The target is a HAD family hydrolase from Planctomycetota.

Target sequence: MNIAFDIDDTITRHPVFFALVSQALVQAGHRVLILTFRDEHYRETTEADLHTWGITYDQLICWSMETCDLADIDTWKAEECRRHGVDVFFEDDPDVLARVDAATVCFMPFGSVSKSQKWNLTTARR

Starting nanobody, numbered sequentially along its chain: DVQLQASGGGSVQAGGSLRLSCVASQNISLFIVMGWYRQVPGSQRERVALIAGDKISYAGSVEGRFTISRDNAKNSIYLQMNNLKPEDSAVYYCRAIQDKQYWGQGTQVTVSS

The two are predicted to dock like this:
Amino acid sequence: MNIAFDIDDTITRHPVFFALVSQALVQAGHRVLILTFRDEHYRETTEADLHTWGITYDQLICWSMETCDLADIDTWKAEECRRHGVDVFFEDDPDVLARVDAATVCFMPFGSVSKSQKWNLTTARR
Amino acid sequence: DVQLQASGGGSVQAGGSLRLSCVASQNISLFIVMGWYRQVPGSQRERVALIAGDKISYAGSVEGRFTISRDNAKNSIYLQMNNLKPEDSAVYYCRAIQDKQYWGQGTQVTVSS
């Protein structure tokens, strides 16, 4: 299967969990994709963060101010899911998930390892 | 963490004008994209106008009537709304994208016929 993870407010809220899951999925012969609005200009920094968190992945897909059409920003992650045949997508933003094809199984994580951050179902849904 | 504060909503008659403002708590030159969305009850938020560097994109329904602008010195974006129509009535939200997405609280715009 092809499994995609968002970074910010997905991996970053639960880095130990996504490290374990990403490693288990790759060991089981699945593909792990990272799909992020972090711009292509920061690819090296993004890859360093993923390695620090222990994320195992096959491909990093970044938004690019140079190559991506601004008019497509709202549908870009959904179209990348279609383009890459994503079967399962972990994403915290309900507006992104609302545009993903119905055949893709979507998971929206809640909670955080930060005890000071109060999760808010309305904020996570917007 | 980035906070966005939208203001400038209100009630106007059809054909009137309003100017919305959105102030960011951080330097907006670091955002990839900023813009305005609107929502009526029971619908998804729809894109109104986006600004990214020197690039601007408008929804077809507002092009020619609305103008988005940015003032980096004030950490603000604006939406000048001219020739308002009742179908422009909605809650307007500002949005910013950097490493993740940020949304402001909405400001209500009501256009009466």
């Amino acid at each position: 299967m092809n499994i995609a993870f968002d970074i910010d407010d997905t991996i970053t809220r639960h880095p130990v969990f996504f490290a374990l899951v990403s490693q288990a999925l790759v060991q089981a012969g699945h593909r792990v994709l990272i799909l992020t609005f972090r711009d292509e200009h920061y690819r090296e920094t993004t890859e360093a963060d993923l390695h620090t968190w222990g994320i195992t992945y096959d491909q990093l897909i970044c938004w690019s101010m140079e190559t991506c059409d601004l008019a497509d920003i709202d549908t870009w992650k959904a179209e990348e899911c279609r383009r890459h045949g994503v079967d399962v997508f972990f994403e915290d933003d309900p507006d992104v998930l609302a545009r993903v094809d119905a055949a893709t199984v979507c998971f929206m994580p809640f909670g955080s390892v930060s005890k000071s951050q109060k999760w808010n179902l309305t904020t996570a849904r917007r | 963490d980035v906070q966005l504060q939208a203001s400038g909503g209100g009630s106007v008659q059809a054909g009137g004008s309003l100017r919305l403002s959105c102030v960011a708590s951080q330097n907006i030159s670091l955002f990839i994209v900023m813009g305005w969305y609107r929502q009526v009850p029971g619908s998804q938020r729809e894109r109104v106008a986006l600004i990214a560097g020197d690039k601007i994109s408008y929804a077809g329904s507002v092009e020619g009537r609305f103008t988005i602008s940015r003032d980096n010195a004030k950490n603000s974006i604006y939406l000048q709304m001219n020739n308002l129509k009742p179908e422009d009535s909605a809650v307007y939200y500002c949005r910013a994208i950097q490493d993740k997405q940020y949304w402001g609280q909405g400001t209500q715009v009501t256009v009466s016929s």

All structures and effects described here are computed rather than measured, with each outcome drawn from a comparison of predicted interfaces.

## Trial 1: S57→Y/I97→L

In the starting binder, S57 in CDR2 rests against target L70, and I97 in CDR3 lies against target F37 and I73. Mutating them to tyrosine and leucine is predicted to destabilize the complex, so the starting sequence remains the working design. The model cannot place the variant reliably, which leaves no contacts to show which mutation is responsible.

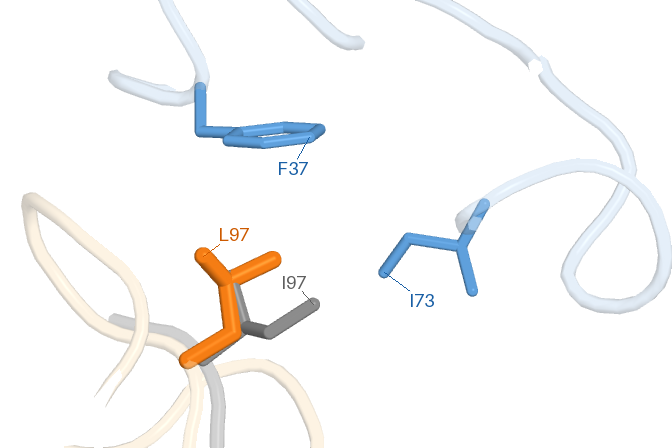
Binder I97→L beside target F37 and I73, with the old side chain in gray, the new one in orange and target residues in blue. Throughout, dashed lines are the polar contacts of just the one model drawn; the text counts only contacts that most of the models share.

## Trial 2: A52→I/K55→I

Two CDR2 residues become isoleucine: A52, which sits against target M65 and L70, and K55, which only grazes them. By the model, this variant is less likely to bind, and it is dropped. No dependable binding geometry emerges. A branched side chain may crowd the space that alanine fills, although the two mutations cannot be separated.

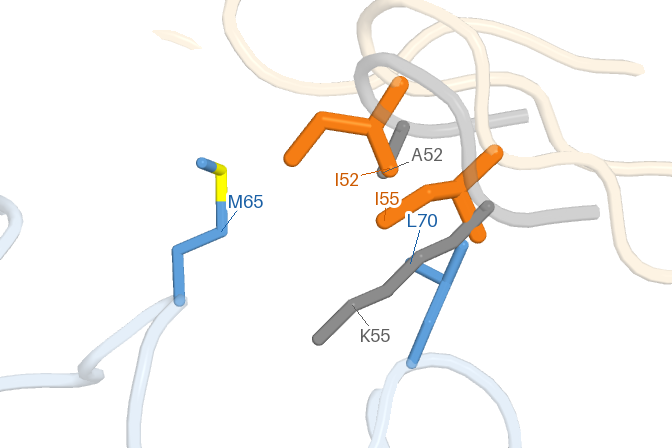
Binder A52→I/K55→I with target M65 and L70.

## Trial 3: K55→R

Binder K55, at the fringe of target M65 and L70, becomes arginine and keeps its positive charge. The mutation is predicted to be neutral and is not retained. Arginine makes a hydrogen bond to the backbone of target M65, but a peripheral bond may offer little over bonding to water.

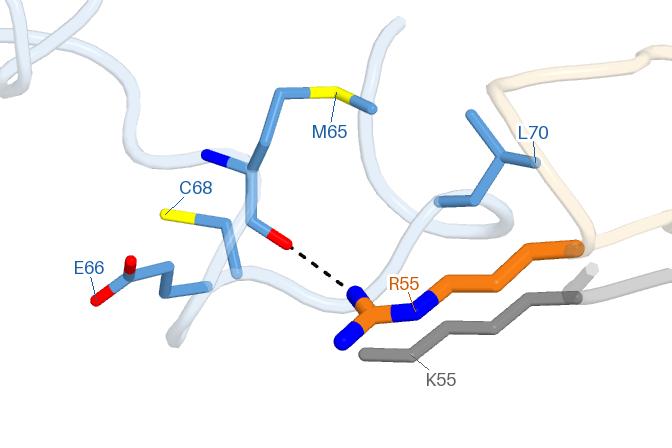
Binder K55→R near target M65, E66, C68 and L70.

## Trial 4: L50→H

Histidine replaces L50, a CDR2 residue in hydrophobic contact with target L70. The result is expected to be a weaker binder, and leucine stays. The variant's position on the target is uncertain, but a polar ring plausibly makes a poorer partner for target L70 than an aliphatic side chain does.

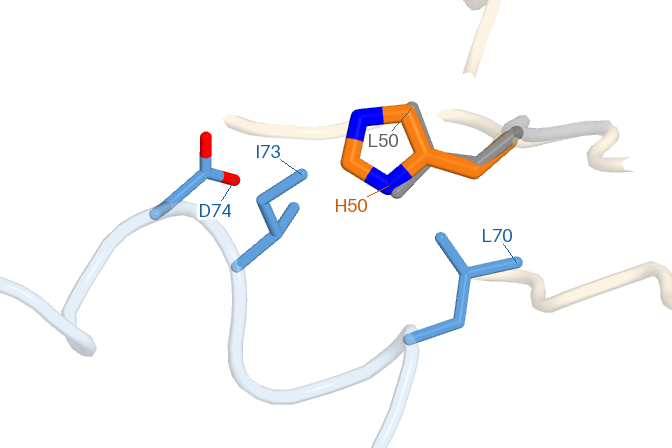
Binder L50→H alongside target L70, I73 and D74.

## Trial 5: I56→F/Q98→V

This trial puts phenylalanine at binder I56, which just reaches target L70, and valine at binder Q98, which skims target F37. Predicted stability is essentially unchanged, and neither mutation is kept. The new side chains remain as marginal as the old, suggesting that hydrophobic surface adds little unless it meets the target.

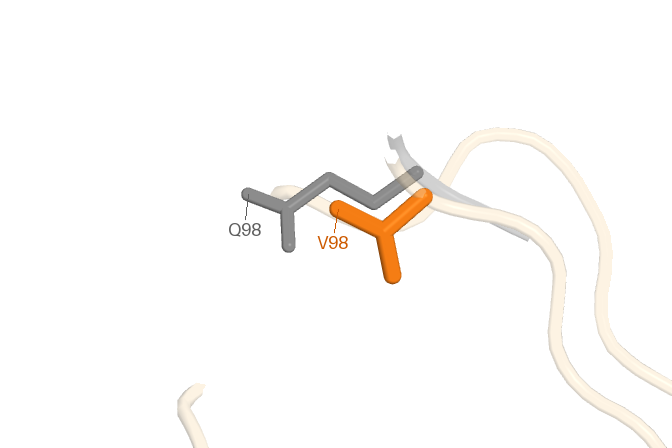
Binder Q98→V, with no target residue near enough to be drawn.

## Trial 6: I56→M/D99→I

Binder I56, at the edge of target L70, becomes methionine. In CDR3, isoleucine replaces D99, which presses against the similarly charged target D8. The pair is predicted to be deleterious and is discarded. Without a trustworthy modelled complex the cause stays open, but removing the like charge is evidently not enough in this combination.

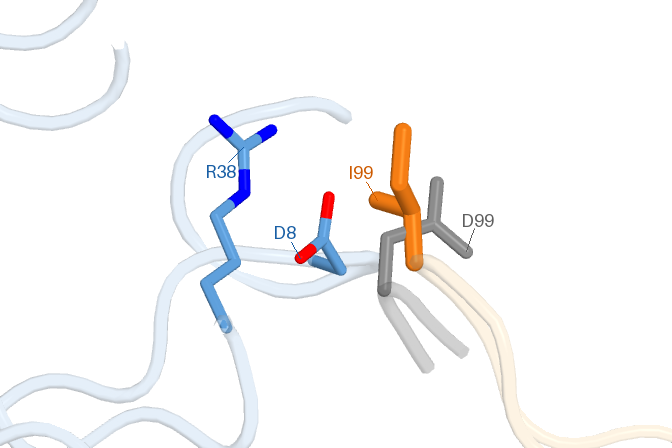
Binder D99→I next to target D8 and R38.

## Trial 7: S57→D/D99→G

Aspartate replaces binder S57, which contacts target L70, while glycine replaces binder D99, the acidic neighbour of target D8. Together they are predicted to stabilize the complex greatly, and the variant becomes the working design.

Binder D57 now lies against both L70 and A71 of the target, and G99 only brushes target D8, F37 and R38. Binder I32 loses its contact with target D39, and binder R45 its salt bridge to target D95. Glycine may relieve charge repulsion without putting bulk in its place, as isoleucine would, although D57 could share the credit.

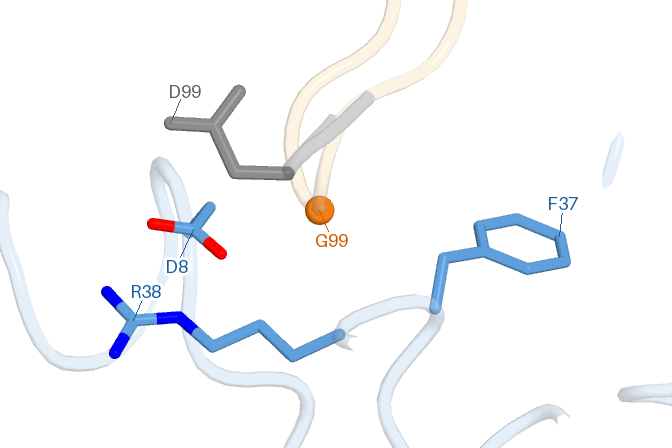
Binder D99→G among target D8, F37 and R38.

## Trial 8: I56→T

Binder I56, which makes only glancing contact with target L70, becomes the smaller, polar threonine. The model finds binding about as likely as before, so the working design stands. Threonine is equally peripheral, which probably explains the indifference, and a new contact between binder R47 and target A71 brings no evident advantage.

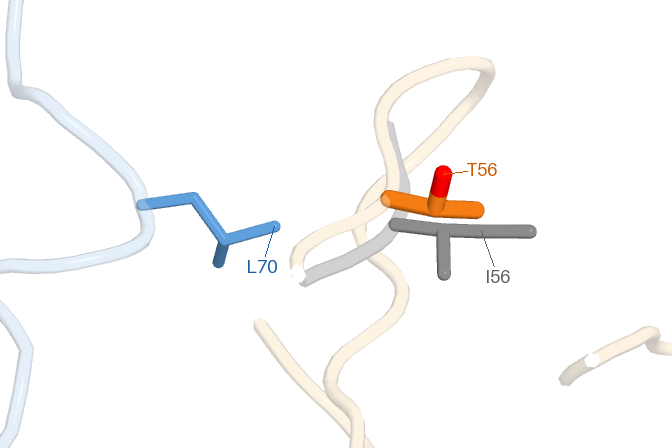
Binder I56→T and target L70.

## Trial 9: Q101→I

In CDR3, Q101 forms a hydrogen bond with target D93. Its mutation to isoleucine is predicted to be beneficial and is carried forward. I101 gives up that bond and settles against target F37, while binder K100 comes near the like charge of target R13. Covering the aromatic ring appears to be worth more than the polar interaction it replaces.

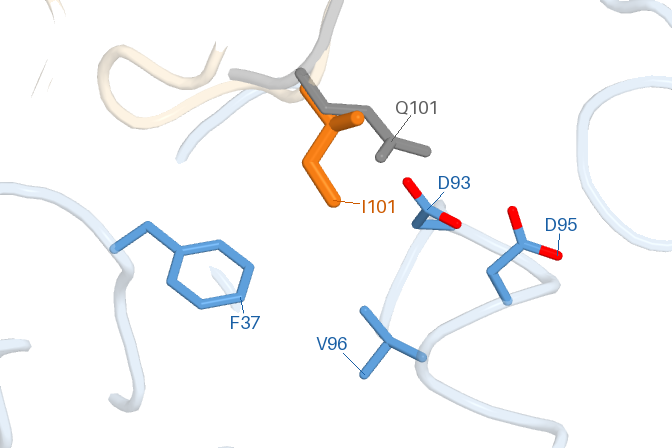
Binder Q101→I with target F37, D93, D95 and V96.

## Trial 10: I32→Y/I56→T

Tyrosine replaces I32 in CDR1, which nestles against target F37, W63 and M65, and threonine again replaces binder I56 beside target L70. The variant is expected to be a stronger binder, and both mutations enter the working design.

Y32 itself scarcely reaches target M65, and T56 stays marginal. However, neighbouring binder F31 gains contacts with target D39, H41 and Y42, and binder K100 is no longer close to target R13. Since I56→T alone is neutral in trial 8, tyrosine is the likelier cause, perhaps by shifting CDR1 so that F31 meets the target.

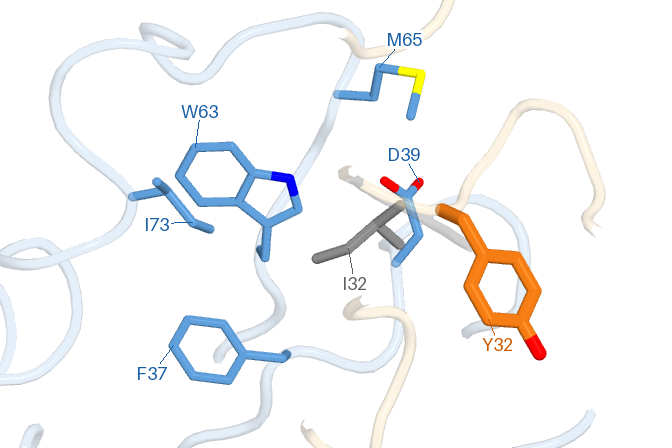
Binder I32→Y with target F37, D39, W63, M65 and I73.

## Trial 11: I97→L/G99→K

Binder I97, against target F37 and I73, becomes leucine, and binder G99, lightly touching target D8, F37 and R38, becomes lysine. A large destabilization is predicted, and the pair is rejected. L97 keeps the same partners, whereas K99 presses on target D8 and R38, bringing its positive charge close to the arginine. Binder F31 loses target D39, H41 and M65. Crowding and repulsion at position 99 are plausible causes, though leucine may contribute.

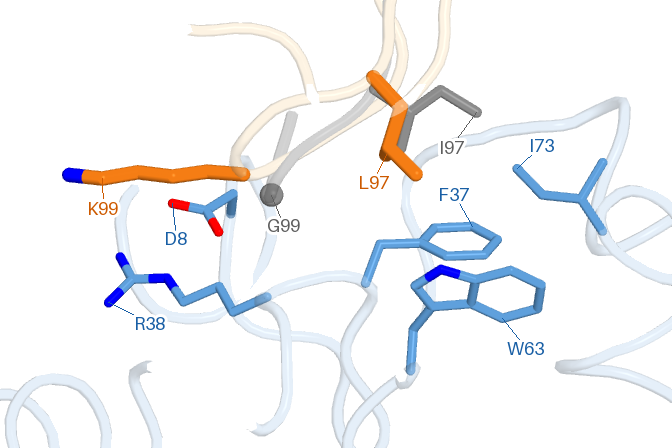
Binder I97→L/G99→K with target D8, F37, R38, W63 and I73.

## Trial 12: Q98→G/G99→W

Glycine replaces binder Q98, which by now rests on target Y42, and tryptophan replaces G99 at the margin of target D8, F37 and R38. The model makes this variant far less likely to bind, and it is set aside. W99 lies against target D8 and R38, G98 only skims target F37, and the binder shifts. Its Y32 and V33 gain contacts, but F31 leaves target D39, H41 and Y42. The large ring may force this displacement, with the loss of glutamine possibly adding to the cost.

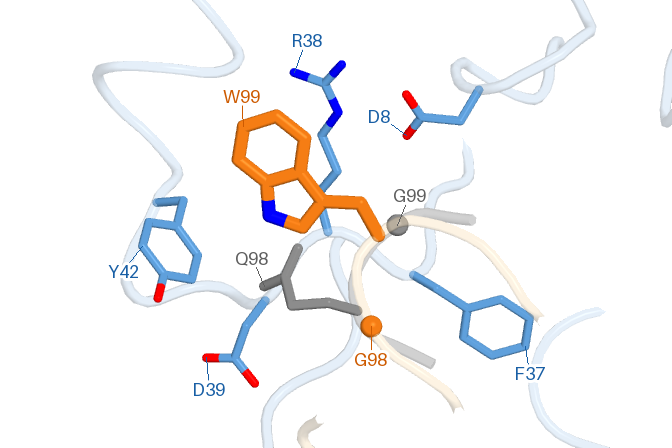
Binder Q98→G/G99→W with target D8, F37, R38, D39 and Y42.

## Trial 13: R95→A

R95 in CDR3 forms a salt bridge with target D74. Truncating it to alanine is predicted to be deleterious, so arginine is retained. A95 has no persistent partner, and binder I101 loses its contacts with target F37 and D93. Binder R47 takes up a salt bridge to target D74, and binder Q98 and G99 gain hydrogen bonds to the target backbone, yet these apparently fail to compensate. R95 may therefore help position CDR3 as well as pair a charge.

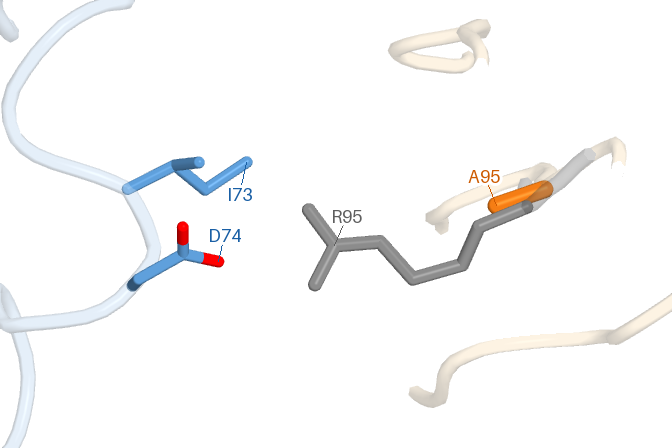
Binder R95→A beside target I73 and D74.

## Trial 14: K55→R

Arginine is tried again at binder K55, which now donates a hydrogen bond to the backbone of target M65. The variant is expected to bind about as well as the working design, and lysine stays. R55 bonds to the backbones of both target M65 and C68, but as in trial 3, extra hydrogen bonding here seems to count for little.

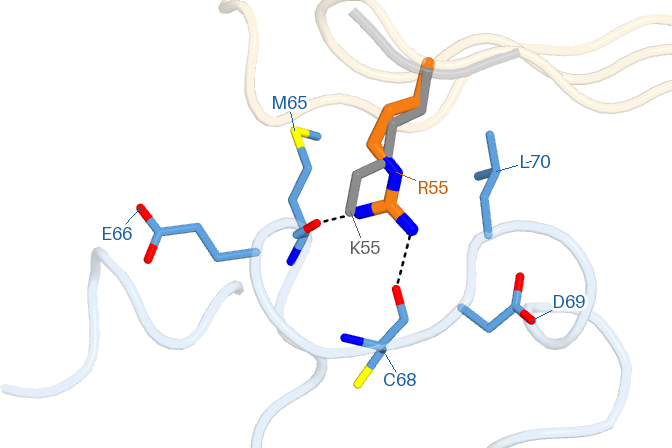
Binder K55→R with target M65, E66, C68, D69 and L70.

## Trial 15: Y32→L/I51→V

Binder Y32, in faint contact with target M65, becomes leucine, and binder I51, in similarly faint contact with target L70, becomes valine. These mutations are predicted to destabilize the complex severely and are not adopted. L32 lies against target D39, W63 and M65, V51 has no lasting contact, and binder F31 loses target D39, H41 and Y42. Although valine's part is unresolved, the pattern mirrors trial 10: an aliphatic residue at position 32 seems to engage the target at the expense of F31.

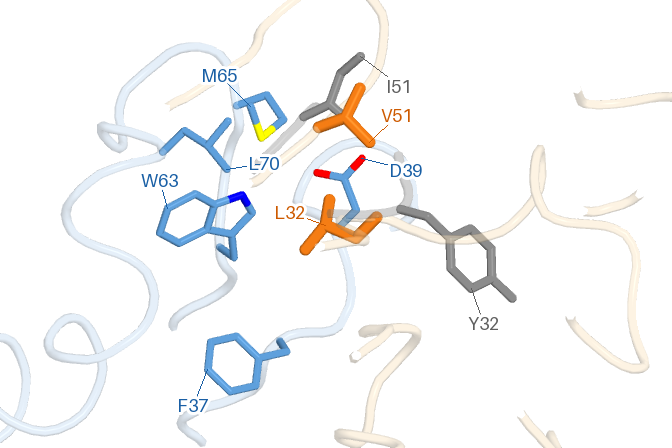
Binder Y32→L/I51→V with target F37, D39, W63, M65 and L70.

## Trial 16: A52→S

Serine adds a hydroxyl to binder A52, which sits against target M65 and L70. The predicted effect is neutral, leaving alanine in place. S52 keeps the contact with target L70 but not M65, so a small side chain appears acceptable here even when polar.

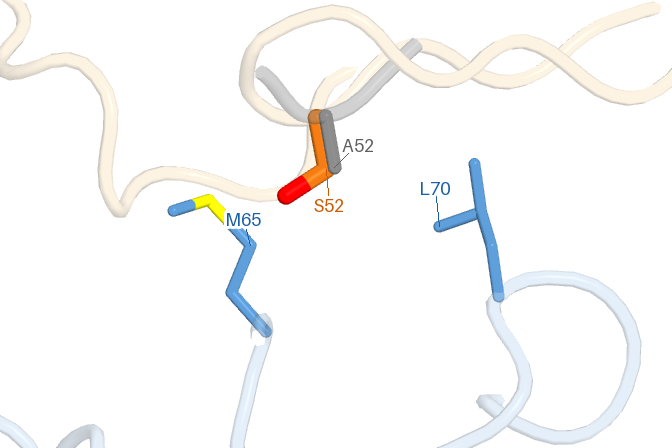
Binder A52→S next to target M65 and L70.

## Trial 17: D57→L/G99→E

Leucine replaces binder D57, which contacts target L70 and A71, and glutamate replaces binder G99, which grazes target D8, F37 and R38. A much weaker binder is expected, and the working design is unchanged. L57 keeps the same partners, while E99 returns a negative charge to the side of target D8. Binder Y32 and V33 gain contacts as F31 again loses target D39, H41 and Y42. The resemblance to trials 11 and 12 points toward position 99, without excluding an effect of leucine.

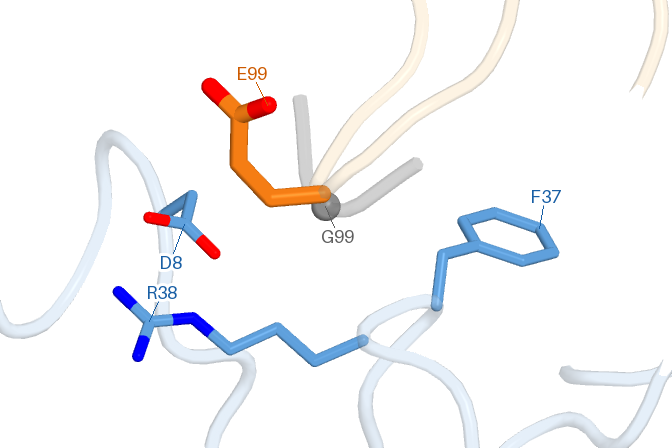
Binder G99→E among target D8, F37 and R38.

## Trial 18: T56→V

Binder T56, on the periphery of target L70, becomes the similarly shaped but nonpolar valine. By the model, binding is neither more nor less likely, and threonine is kept. V56 hardly reaches the target either, consistent with a position that contributes little directly.

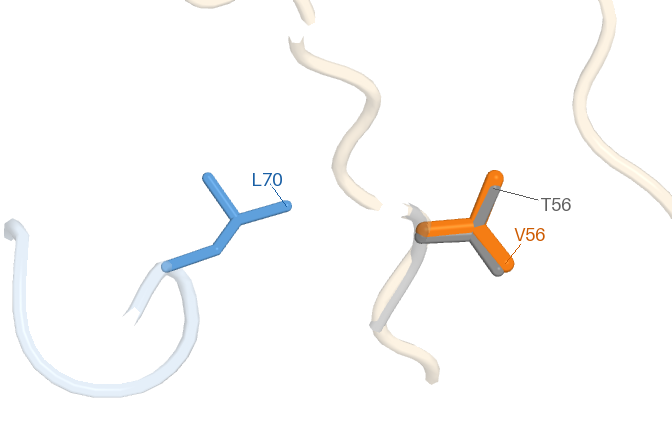
Binder T56→V near target L70.

## The final design and the target's preferences

The best design overall is that of trial 10, carrying I32→Y/I56→T/S57→D/D99→G/Q101→I. It is expected to be a far stronger binder than the starting nanobody, and its interface is predicted with confidence.

Final sequence: DVQLQASGGGSVQAGGSLRLSCVASQNISLFYVMGWYRQVPGSQRERVALIAGDKTDYAGSVEGRFTISRDNAKNSIYLQMNNLKPEDSAVYYCRAIQGKIYWGQGTQVTVSS

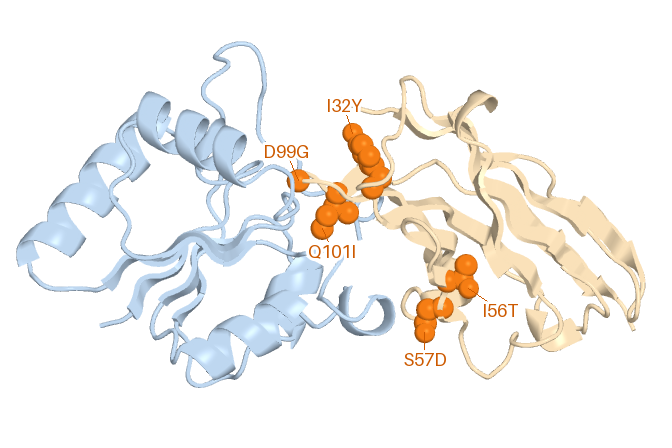
The whole final complex, with the target in pale blue, the binder in pale orange and side chains that differ from the start as orange spheres.

The predictions favor hydrophobic cover for target L70, I73 and F37, supplied by binder V33, L50, I97 and I101, with a small residue at position 52. Single mutations support aliphatic side chains at positions 50 and 101. Polar contacts surround this patch: binder R95 and Y37 engage target D74, and binder K100 pairs with target D9. Of these, only R95 is tested, and the model favors keeping it. Binder D57 lies against target L70 and A71, although its own contribution is not isolated.

The model also prefers two residues that hardly contact the target. Tyrosine at binder position 32 appears to let F31 lie against target D39, H41 and Y42, and glycine at position 99 seems to leave room beside target D8 and R38. The predictions argue against bulky or charged residues at 99 and aliphatic ones at 32, though that evidence comes from paired mutations, and against histidine at 50. They offer little reward for extra hydrogen bonds at binder position 55 or added hydrophobicity at 56.